The target was small ribosomal subunit protein uS8.

Target sequence: MSFTDPIGDMLTRIRNASSARHEKVLVPASRLKVRIAEVLREEGFIKDFVLHEDGVQGAITIVLKYSADREPAISDIKRVSKPGLRRYVATDSIPRVLNGMGVAILSTSKGVMVDREARKQKVGGELICTVW

Starting antibody Fv, numbered sequentially along each chain: VH: QVQLVQSGAEVKKPGASVKVSCKAFGYTFKKDAMHWVRQAPGQGLEWVGWIILSFPRTKYAQKFQGRVTMTRDTSISTAYMELSRLRSDDTAVYYCARVKFDDNDNRLTVWGQGTMVTVSS VL: DIQMTQSPSSVSASVGDRVTIACRASQDIDKYLNWYQQRPGKAPQLLIYAAKNLESGVPSRFSGSGSGTDFTLTINSLQPEDFATYYCQQFYDGEATFGGGTKLEIK

In silico complex, binder last:
Amino acid sequence: MSFTDPIGDMLTRIRNASSARHEKVLVPASRLKVRIAEVLREEGFIKDFVLHEDGVQGAITIVLKYSADREPAISDIKRVSKPGLRRYVATDSIPRVLNGMGVAILSTSKGVMVDREARKQKVGGELICTVW
Amino acid sequence: QVQLVQSGAEVKKPGASVKVSCKAFGYTFKKDAMHWVRQAPGQGLEWVGWIILSFPRTKYAQKFQGRVTMTRDTSISTAYMELSRLRSDDTAVYYCARVKFDDNDNRLTVWGQGTMVTVSS
Amino acid sequence: DIQMTQSPSSVSASVGDRVTIACRASQDIDKYLNWYQQRPGKAPQLLIYAAKNLESGVPSRFSGSGSGTDFTLTINSLQPEDFATYYCQQFYDGEATFGGGTKLEIK
């Protein structure tokens, strides 16, 4: 069903699991999904993740993050670029999320990174998602 | 109508800590950000940091890294700023100020009345 | 760390005068600059946001201009209630540094 947008599927699973206050969420692995999970961890939106490479298909277990009063660290995660309608941004057009309190995640020629890092390195790229 | 009411004045000795509270009236805590800004007597405004009220994610000015902790208690709509290892140059009025979640221009339009913190031996 | 430099540090002017206050950023901050007024003993109040936009309820004699590194606040036809200190504040990339302030004294 969602195989036409595997990244959209990952983000939807994270969003639904976070809204339901689940402790973990399982997604099929890919290199790009691992890079996104690394960025989410570095930015403090998830607690951790574990890559399982057993068998034919790999999987990622994402450990979701909540405050002491059970509010999710992810308030929203939104797919921007989609397989039928890609979104590319130049350095000067990289959006700000929540006045810089959230992040945009980009796929660039220099790797997958957040908006402030892309501006610092002066690279544009494909705008994958926003998180806040 | 949104209103921010801060805790009363504090007098502290060097090396102590202070925790200033900022209680919000007229709205429930949402994804808004609460900023803390201080002003030493006769001096300019100095940004201390912000906290997101729905989830306690924070950003602190480099000068305060390691000495400031911002927290909140959503059950009583109150934000806190704690400053440790106080020095005499931490004597200032400390303000809280709110930015609405959907405000893309970081407008600090609602301010608390300020809390005077005096650090003296 | 973005530094904001305001000039002058103080200015003395008469009612009806035009006053211009400058603010310079240590790096390009695009339009992400706000101006605040602070009257003695009071919390700051927002005047101008995103370099040029007047906050609701602020008199039209206030205006802002600039982008990048150089910004100005202009008060046309100074009024007695404009006696205050004025601050610029950058809000580029999640930080919020203030300028040193400009004290406006009315003769």
């Amino acid at each position: 069903m969602s195989f036409t947008d595997p990244i959209g599927d990952m983000l939807t699973r994270i969003r639904n699991a976070s809204s339901a206050r689940h402790e973990k969420v399982l997604v099929p692995a890919s290199r790009l999904k691992v890079r996104i999970a690394e960025v989410l961890r570095e930015e403090g939106f998830i607690k951790d993740f574990v890559l399982h490479e057993d068998g034919v298909q790999g999987a990622i277990t994402i450990v979701l993050k909540y405050s002491a009063d059970r509010e999710p660290a992810i308030s929203d995660i939104k797919r921007v670029s989609k397989p039928g309608l890609r979104r590319y941004v130049a350095t000067d057009s990289i959006p700000r999320v929540l006045n810089g309190m959230g992040v945009a995640i980009l796929s660039t020629s220099k790797g997958v990174m957040v908006d402030r890092e892309a501006r610092k390195q002066k690279v544009g790229g494909e705008l994958i998602c926003t998180v806040w | 109508q949104v209103q921010l009411v801060q805790s009363g004045a504090e007098v502290k000795k060097p090396g102590a800590s202070v925790k200033v509270s900022c209680k919000a009236f007229g709205y429930t805590f949402k994804k808004d950000a609460m900023h803390w800004v201080r002003q030493a007597p006769g001096q300019g405004l100095e940004w201390v940091g912000w906290i997101i009220l729905s989830f306690p994610r924070t950003k602190y000015a480099q000068k305060f890294q390691g000495r400031v902790t911002m927290t909140r208690d959503t059950s009583i709509s109150t934000a806190y700023m704690e400053l440790s290892r106080l020095r005499s140059d931490d004597t200032a009025v400390y303000y809280c100020a709110r930015v609405k979640f959907d405000d893309n221009d970081n407008r600090l339009t609602v301010w608390g009345q300020g809390t005077m913190v005096t650090v003296s031996s | 760390d973005i530094q904001m430099t305001q000039s002058p540090s103080s200015v003395s002017a008469s009612v009806g005068d035009r006053v211009t206050i400058a603010c310079r950023a240590s790096q390009d901050i695009d339009k992400y600059l706000n101006w605040y007024q602070q009257r003695p003993g009071k919390a700051p109040q927002l005047l101008i946001y995103a370099a040029k936009n007047l906050e609701s309820g602020v008199p039209s004699r206030f205006s802002g201009s600039g982008s990048g590194t150089d910004f100005t606040l202009t008060i046309n036809s100074l009024q007695p209630e404009d006696f205050a200190t004025y601050y610029c504040q950058q809000f580029y990339d999640g930080e919020a540094t203030f300028g040193g302030g400009t004290k406006l004294e009315i003769k």

All structures and binding effects described here came from computer prediction, not from laboratory measurement.

Step 1 changed heavy-chain isoleucine 52 to methionine, and computed binding went up. In CDR-H2, Ile52 had rested against the target's Met101, whereas the longer, more flexible methionine reached the target's Trp132. Sulfur sits comfortably beside aromatic rings, which may have helped in this setting, although contacts elsewhere shifted too. This variant became the parent sequence.

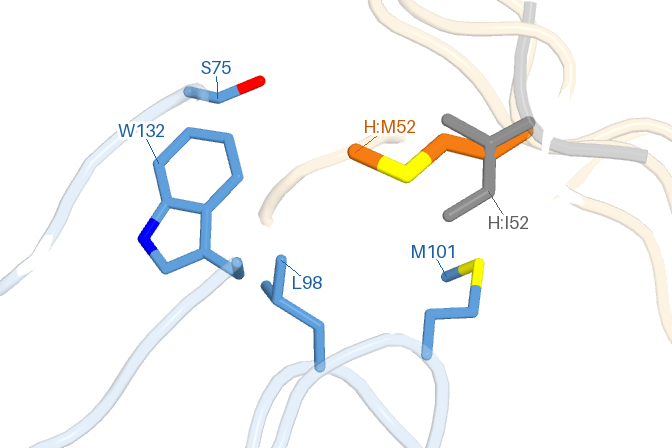
Heavy-chain isoleucine 52 (gray) to methionine (orange), with target Ser75, Leu98, Met101 and Trp132 in blue. Each close-up shows one of several predicted models, with close polar atoms joined by dashes; the discussion ignores those that don't recur across predictions.

In step 2, light-chain tyrosine 92 to aspartate was predicted to be harmful. This CDR-L3 residue traded a hydrogen bond from its backbone to target Arg96 for a salt bridge with the same arginine, while heavy-chain Pro56 left target Ser67. An exposed charge pair competes with water and may not have repaid what was lost. Tyrosine stayed.

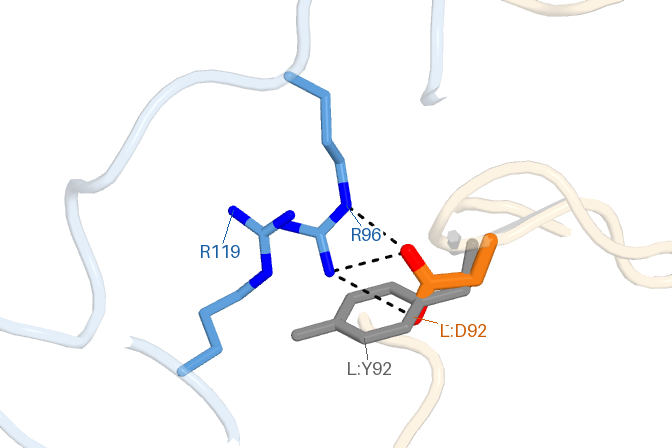
Light-chain tyrosine 92 to aspartate, with target Arg96 and Arg119.

Step 3, heavy-chain asparagine 104 to aspartate, left computed binding about the same. Both side chains only grazed target Arg96 and Asn99 from CDR-H3, so the new charge apparently had little to act on. The mutation was not kept.

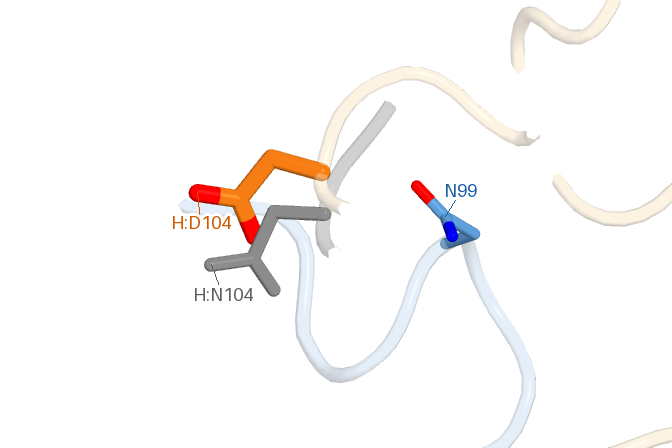
Heavy-chain asparagine 104 to aspartate, near target Asn99.

Step 4 mutated heavy-chain aspartate 103 to lysine, and the variant was predicted to bind better. The backbone of Asp103 had hydrogen-bonded to target Asn99, but lysine hardly met the target, so its own contacts did not explain the gain. Reversing the charge may have resettled CDR-H3, since neighboring Asn104 now bonded to the target backbone at Arg96, Leu98 and Asn99. Lys103 joined Met52 in the parent sequence.

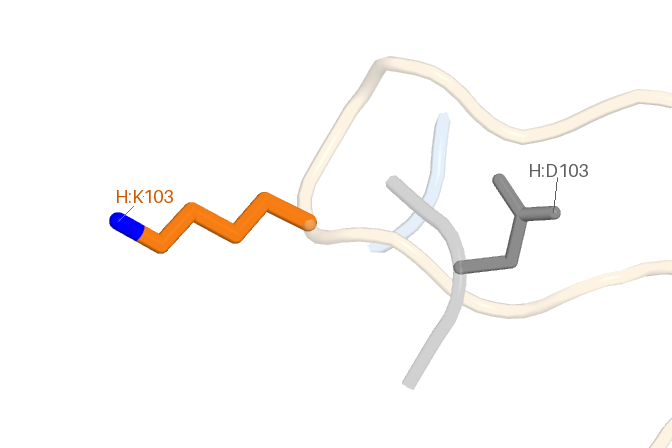
Heavy-chain aspartate 103 to lysine, with the old binder overlaid on the new pose and no target residue near enough to draw.

Step 5 combined heavy-chain tryptophan 50 to valine, phenylalanine 101 to tryptophan and asparagine 104 to tyrosine with light-chain aspartate 93 to threonine. Computed binding fell sharply. Val50 still met target Met101, though with a much smaller side chain, and Trp101 exchanged that methionine for target Ser75. Tyr104 lay along target Pro95 to Val97, while Thr93 gave up a salt bridge to target Arg119. Poorer packing around the methionine was a plausible cause, but no single mutation could be blamed, and all were discarded.

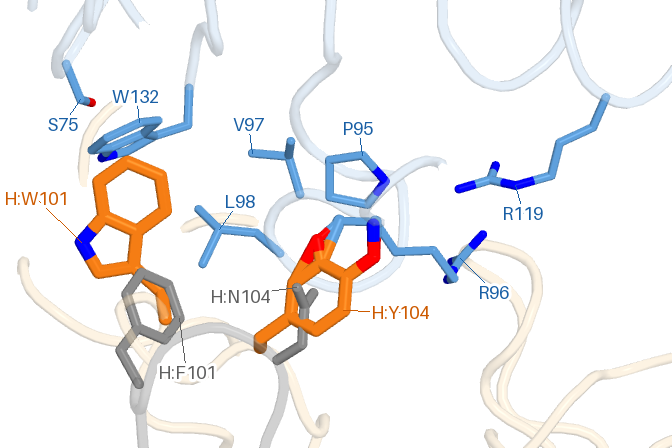
Heavy-chain asparagine 104 to tyrosine and phenylalanine 101 to tryptophan, with target residues including Ser75, Arg96, Leu98 and Trp132.

Step 6 returned heavy-chain methionine 52 to isoleucine, which was predicted to be harmless. In the parent sequence, Met52 now touched both Met101 and Trp132 of the target; isoleucine kept only Met101. Meanwhile, heavy-chain Lys30 gained a salt bridge to target Glu71, perhaps compensating. Methionine was retained, but its earlier advantage seemed to depend on its surroundings.

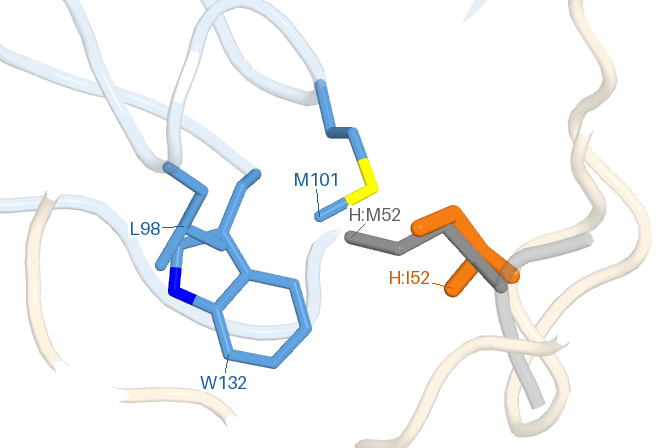
Heavy-chain methionine 52 to isoleucine, with target Leu98, Met101 and Trp132.

With light-chain aspartate 93 to glutamate in step 7, computed binding barely moved. The longer acid preserved the salt bridge to target Arg119, leaned on target Arg116 and no longer sat close to the like charge of target Asp115. Either acid apparently served, and aspartate remained.

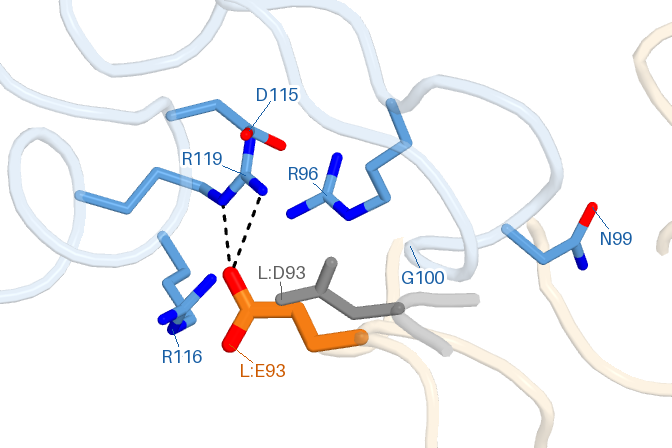
Light-chain aspartate 93 to glutamate, with target residues including Asp115, Arg116 and Arg119.

Step 8 took heavy-chain tryptophan 50 to methionine, giving a design predicted to bind worse. Both residues touched target Met101, but heavy-chain Arg57 lost its hydrogen bond to that residue's backbone, and heavy-chain Met52 came away from target Trp132. The broad, rigid indole ring may have supported CDR-H2 in a way that a flexible chain could not. Tryptophan was kept.

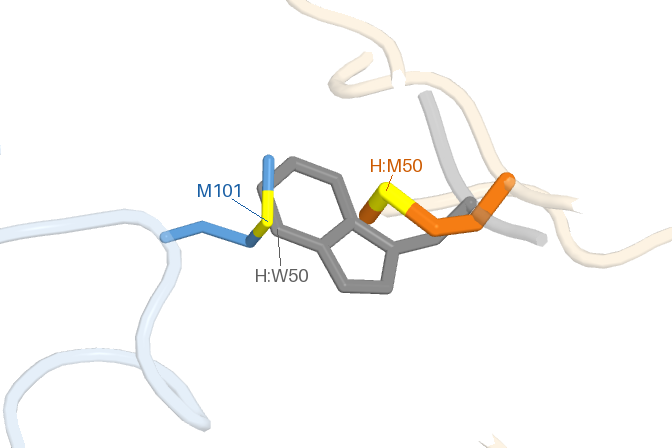
Heavy-chain tryptophan 50 to methionine, beside target Met101.

Heavy-chain phenylalanine 55 to serine, in step 9, was predicted to be very harmful. The CDR-H2 ring had nestled among target Lys65, Tyr66, Ser67, Pro72 and Ala73, of which serine reached only Ala73. Heavy-chain Pro56 picked up some of those contacts, evidently without making up the difference. This target loop seemed to call for a large, flat side chain, and the mutation was dropped.

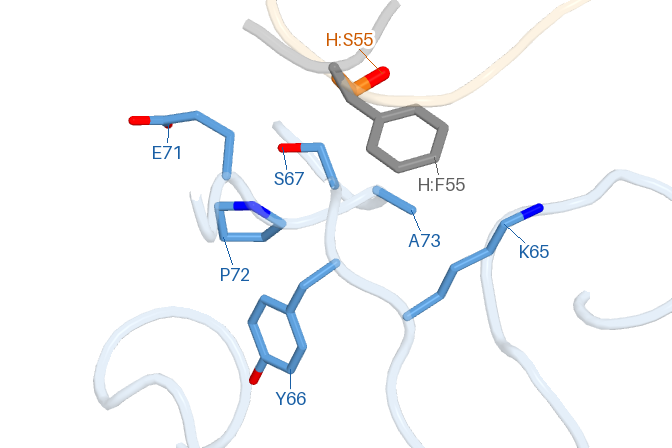
Heavy-chain phenylalanine 55 to serine, with target Lys65, Tyr66, Ser67, Glu71, Pro72 and Ala73.

Step 10 changed heavy-chain serine 54 to histidine, and computed binding held roughly steady. Serine had hydrogen-bonded to target Ser75, whereas histidine bonded to and rested against target Glu71. Swapping one polar partner for another looked like an even trade, so the parent sequence stood.

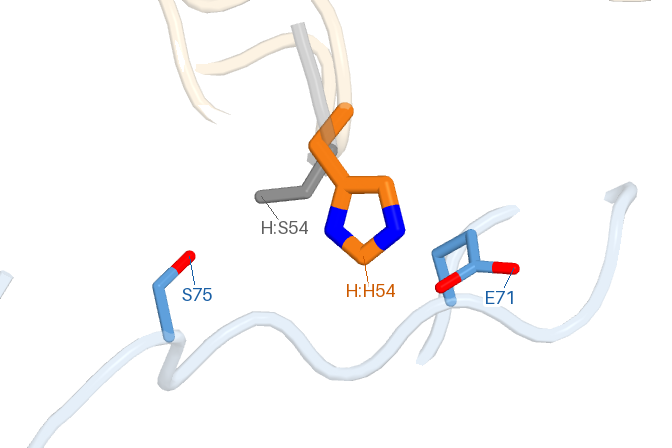
Heavy-chain serine 54 to histidine, with target Glu71 and Ser75.

In step 11, heavy-chain serine 54 to asparagine was predicted to be neutral. Like a hydroxyl, an amide can donate or accept hydrogen bonds, and the link to target Ser75 survived. The position appeared to tolerate polar residues of different sizes. Serine stayed in place.

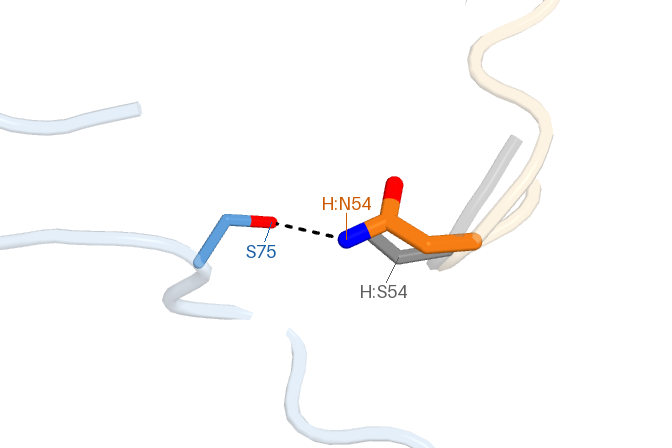
Heavy-chain serine 54 to asparagine, beside target Ser75.

Step 12 mutated light-chain aspartate 93 to glutamine, and computed binding went down. The salt bridge to target Arg119 became an ordinary hydrogen bond. Because the similarly sized glutamate had been tolerated, the missing negative charge was a likelier cause than the extra length. Glutamine was not carried forward.

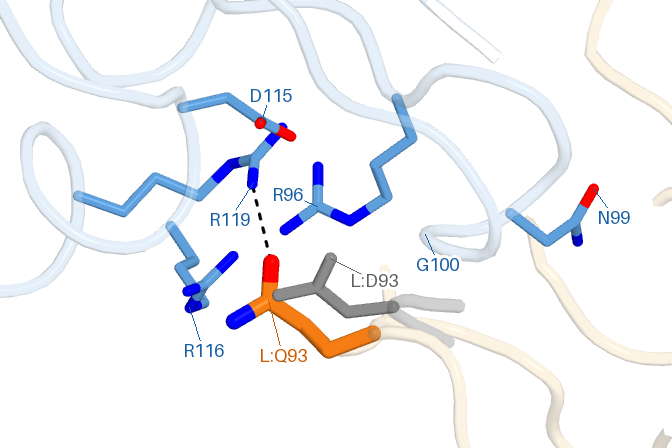
Light-chain aspartate 93 to glutamine, with target residues including Asp115, Arg116 and Arg119.

Step 13 repeated heavy-chain asparagine 104 to aspartate, now beside Lys103, and computed binding was essentially unchanged. The hydrogen bonds to the target backbone at Arg96, Leu98 and Asn99 disappeared, leaving only a glancing contact with Asn99. However, heavy-chain Asn106 found the backbone of target Leu98, and light-chain Asp93 paired with target Arg116. The lost bonds were probably either replaceable or worth less than they looked. Asn104 was retained.

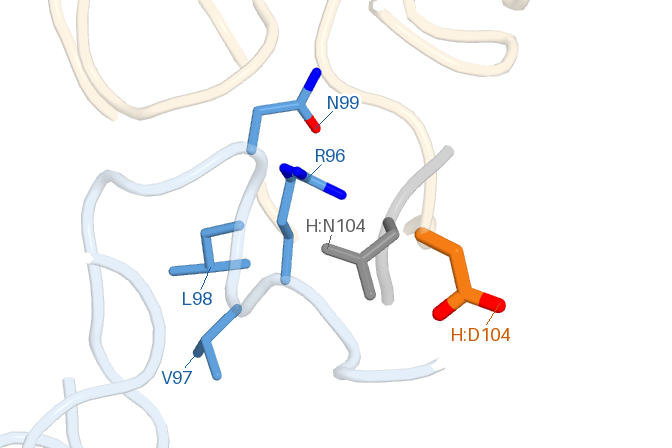
Heavy-chain asparagine 104 to aspartate, with target Arg96, Val97, Leu98 and Asn99.

After step 14, heavy-chain asparagine 104 to leucine, the antibody was predicted to bind worse. Leucine made no lasting contact with the target. Aspartate had shed the same hydrogen bonds at no predicted cost, so the trouble may have been a greasy side chain in a spot better suited to a polar one. The mutation was rejected.

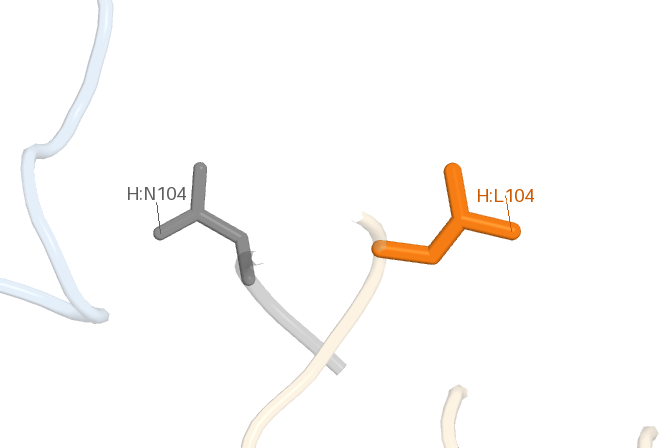
Heavy-chain asparagine 104 to leucine, with the old binder overlaid on the new pose and no target residue near enough to draw.

Step 15 brought together heavy-chain lysine 31 to serine, tryptophan 50 to tyrosine and arginine 57 to leucine, plus light-chain glycine 94 to serine. The result was predicted to bind far worse. Ser31 lost lysine's contact with target Trp132, and Leu57 let go of both target Phe45 and the backbone of target Met101. Tyr50 still touched that methionine, and Ser94 preserved the backbone bond to target Asn99. Shortening the long, basic side chains may have mattered most, though neither change was tested alone. None of the set was kept.

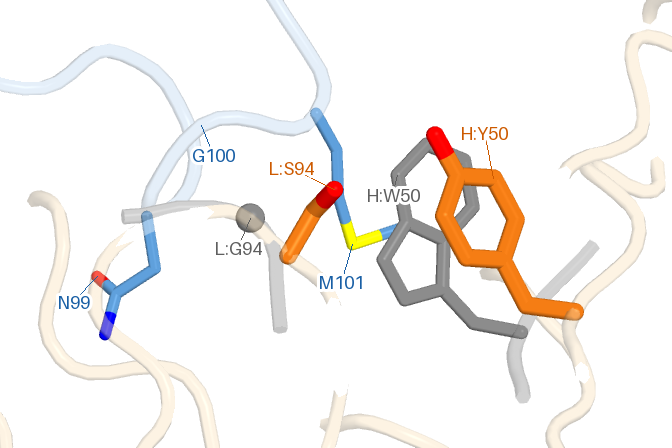
Light-chain glycine 94 to serine and heavy-chain tryptophan 50 to tyrosine, with target Asn99, Gly100 and Met101.

Step 16, heavy-chain histidine 35 to arginine, lowered computed binding. Either residue only brushed target Met101 from CDR-H1, so direct contacts offered no explanation. The long, charged arginine may have disturbed CDR-H2, where Met52, Ser54 and Arg57 lost their respective links to target Trp132, Ser75 and Met101. Histidine remained.

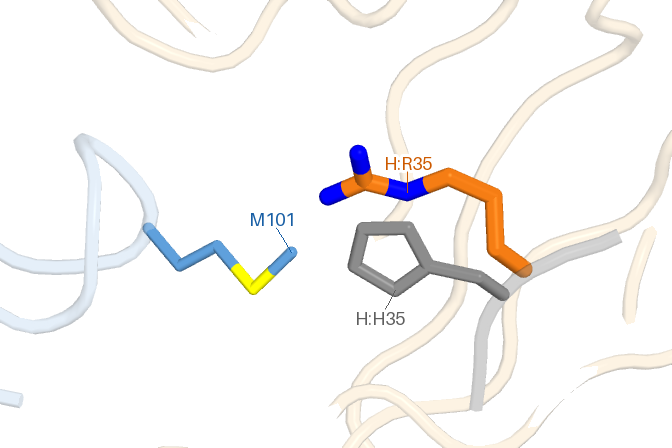
Heavy-chain histidine 35 to arginine, near target Met101.

In step 17, light-chain glycine 94 to glutamate sent computed binding steeply down. Glycine had made a backbone-to-backbone hydrogen bond with target Asn99. Glutamate lost it and, despite forming a salt bridge with target Arg116, brought its charge close to target Glu43. Bulk and repulsion probably spoiled a close fit between the backbones. The parent sequence kept glycine.

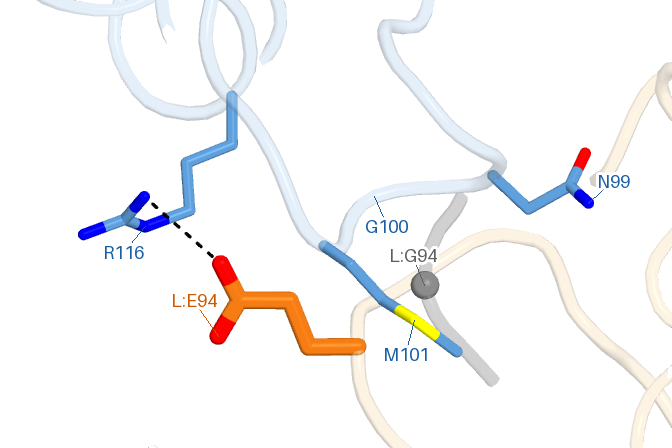
Light-chain glycine 94 to glutamate, with target Asn99, Gly100, Met101 and Arg116.

Step 18 changed heavy-chain methionine 52 to phenylalanine, phenylalanine 55 to tyrosine, aspartate 105 to asparagine and asparagine 106 to leucine. Together these were predicted to be helpful. Phe52 spanned target Met101 and Trp132 as methionine had, and Tyr55 held the same target loop apart from Lys65. Asn105 stayed at the fringe. Leu106 gave up a side-chain hydrogen bond to target Asn99 but kept its backbone bond there and still lay against target Leu98 and Asn99. Firmer nonpolar packing may have outweighed the loss of the salt bridge between light-chain Asp93 and target Arg119, although the credit could not be divided among the mutations. All were carried forward.

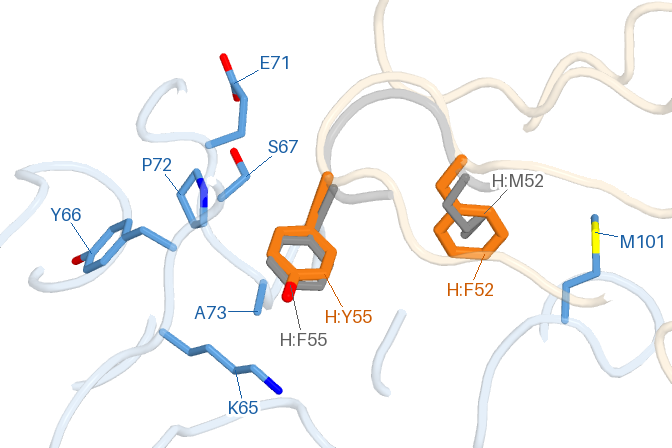
Heavy-chain phenylalanine 55 to tyrosine and methionine 52 to phenylalanine, with target residues including Tyr66, Ser67, Pro72, Ala73 and Met101.

The best design overall carried heavy-chain Phe52, Tyr55, Lys103, Asn105 and Leu106 with an unchanged light chain. It was predicted to bind far better than the starting antibody, through a confidently modelled interface.

Final sequence: VH: QVQLVQSGAEVKKPGASVKVSCKAFGYTFKKDAMHWVRQAPGQGLEWVGWIFLSYPRTKYAQKFQGRVTMTRDTSISTAYMELSRLRSDDTAVYYCARVKFDKNNLRLTVWGQGTMVTVSS VL: DIQMTQSPSSVSASVGDRVTIACRASQDIDKYLNWYQQRPGKAPQLLIYAAKNLESGVPSRFSGSGSGTDFTLTINSLQPEDFATYYCQQFYDGEATFGGGTKLEIK

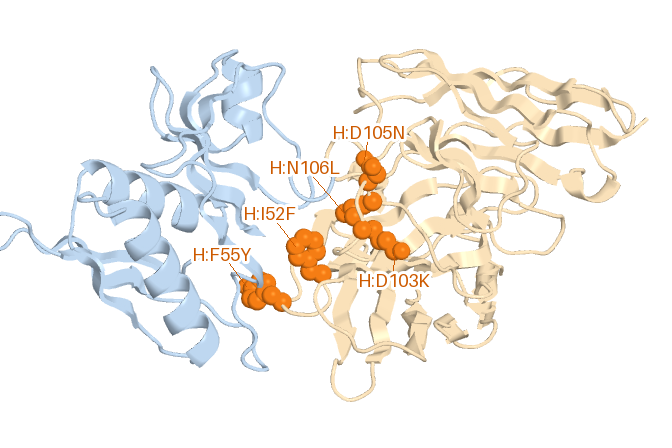
The final complex, with the target in pale blue, the antibody in pale orange and the side chains that differ from the start as orange spheres.

The predictions favored a binder that covered the target's nonpolar Leu98, Met101 and Trp132 with large hydrophobic side chains, here heavy-chain Trp50, Phe52, Phe101 and Leu106. They also favored an aromatic ring at heavy-chain position 55, set against target Tyr66, Ser67, Pro72 and Ala73. The long heavy-chain Lys31 and Arg57, lying on target Trp132 and Phe45, looked worth preserving on less direct evidence.

Along target Arg96 to Asn99, the preferred light-chain residues were tyrosine at 92 and glycine at 94, both offering backbone hydrogen bonds. An acid fared better than an amide at light-chain position 93, although its salt bridge was absent from the final model. Heavy-chain positions 54 and 104 accepted alternative polar residues, and position 103 did better with lysine than aspartate.

The predictions argued against removing the rings at heavy-chain positions 50 and 55, placing arginine at heavy-chain 35 or leucine at heavy-chain 104, and introducing acids at light-chain 92 or 94, where computed binding fell even though a new salt bridge formed.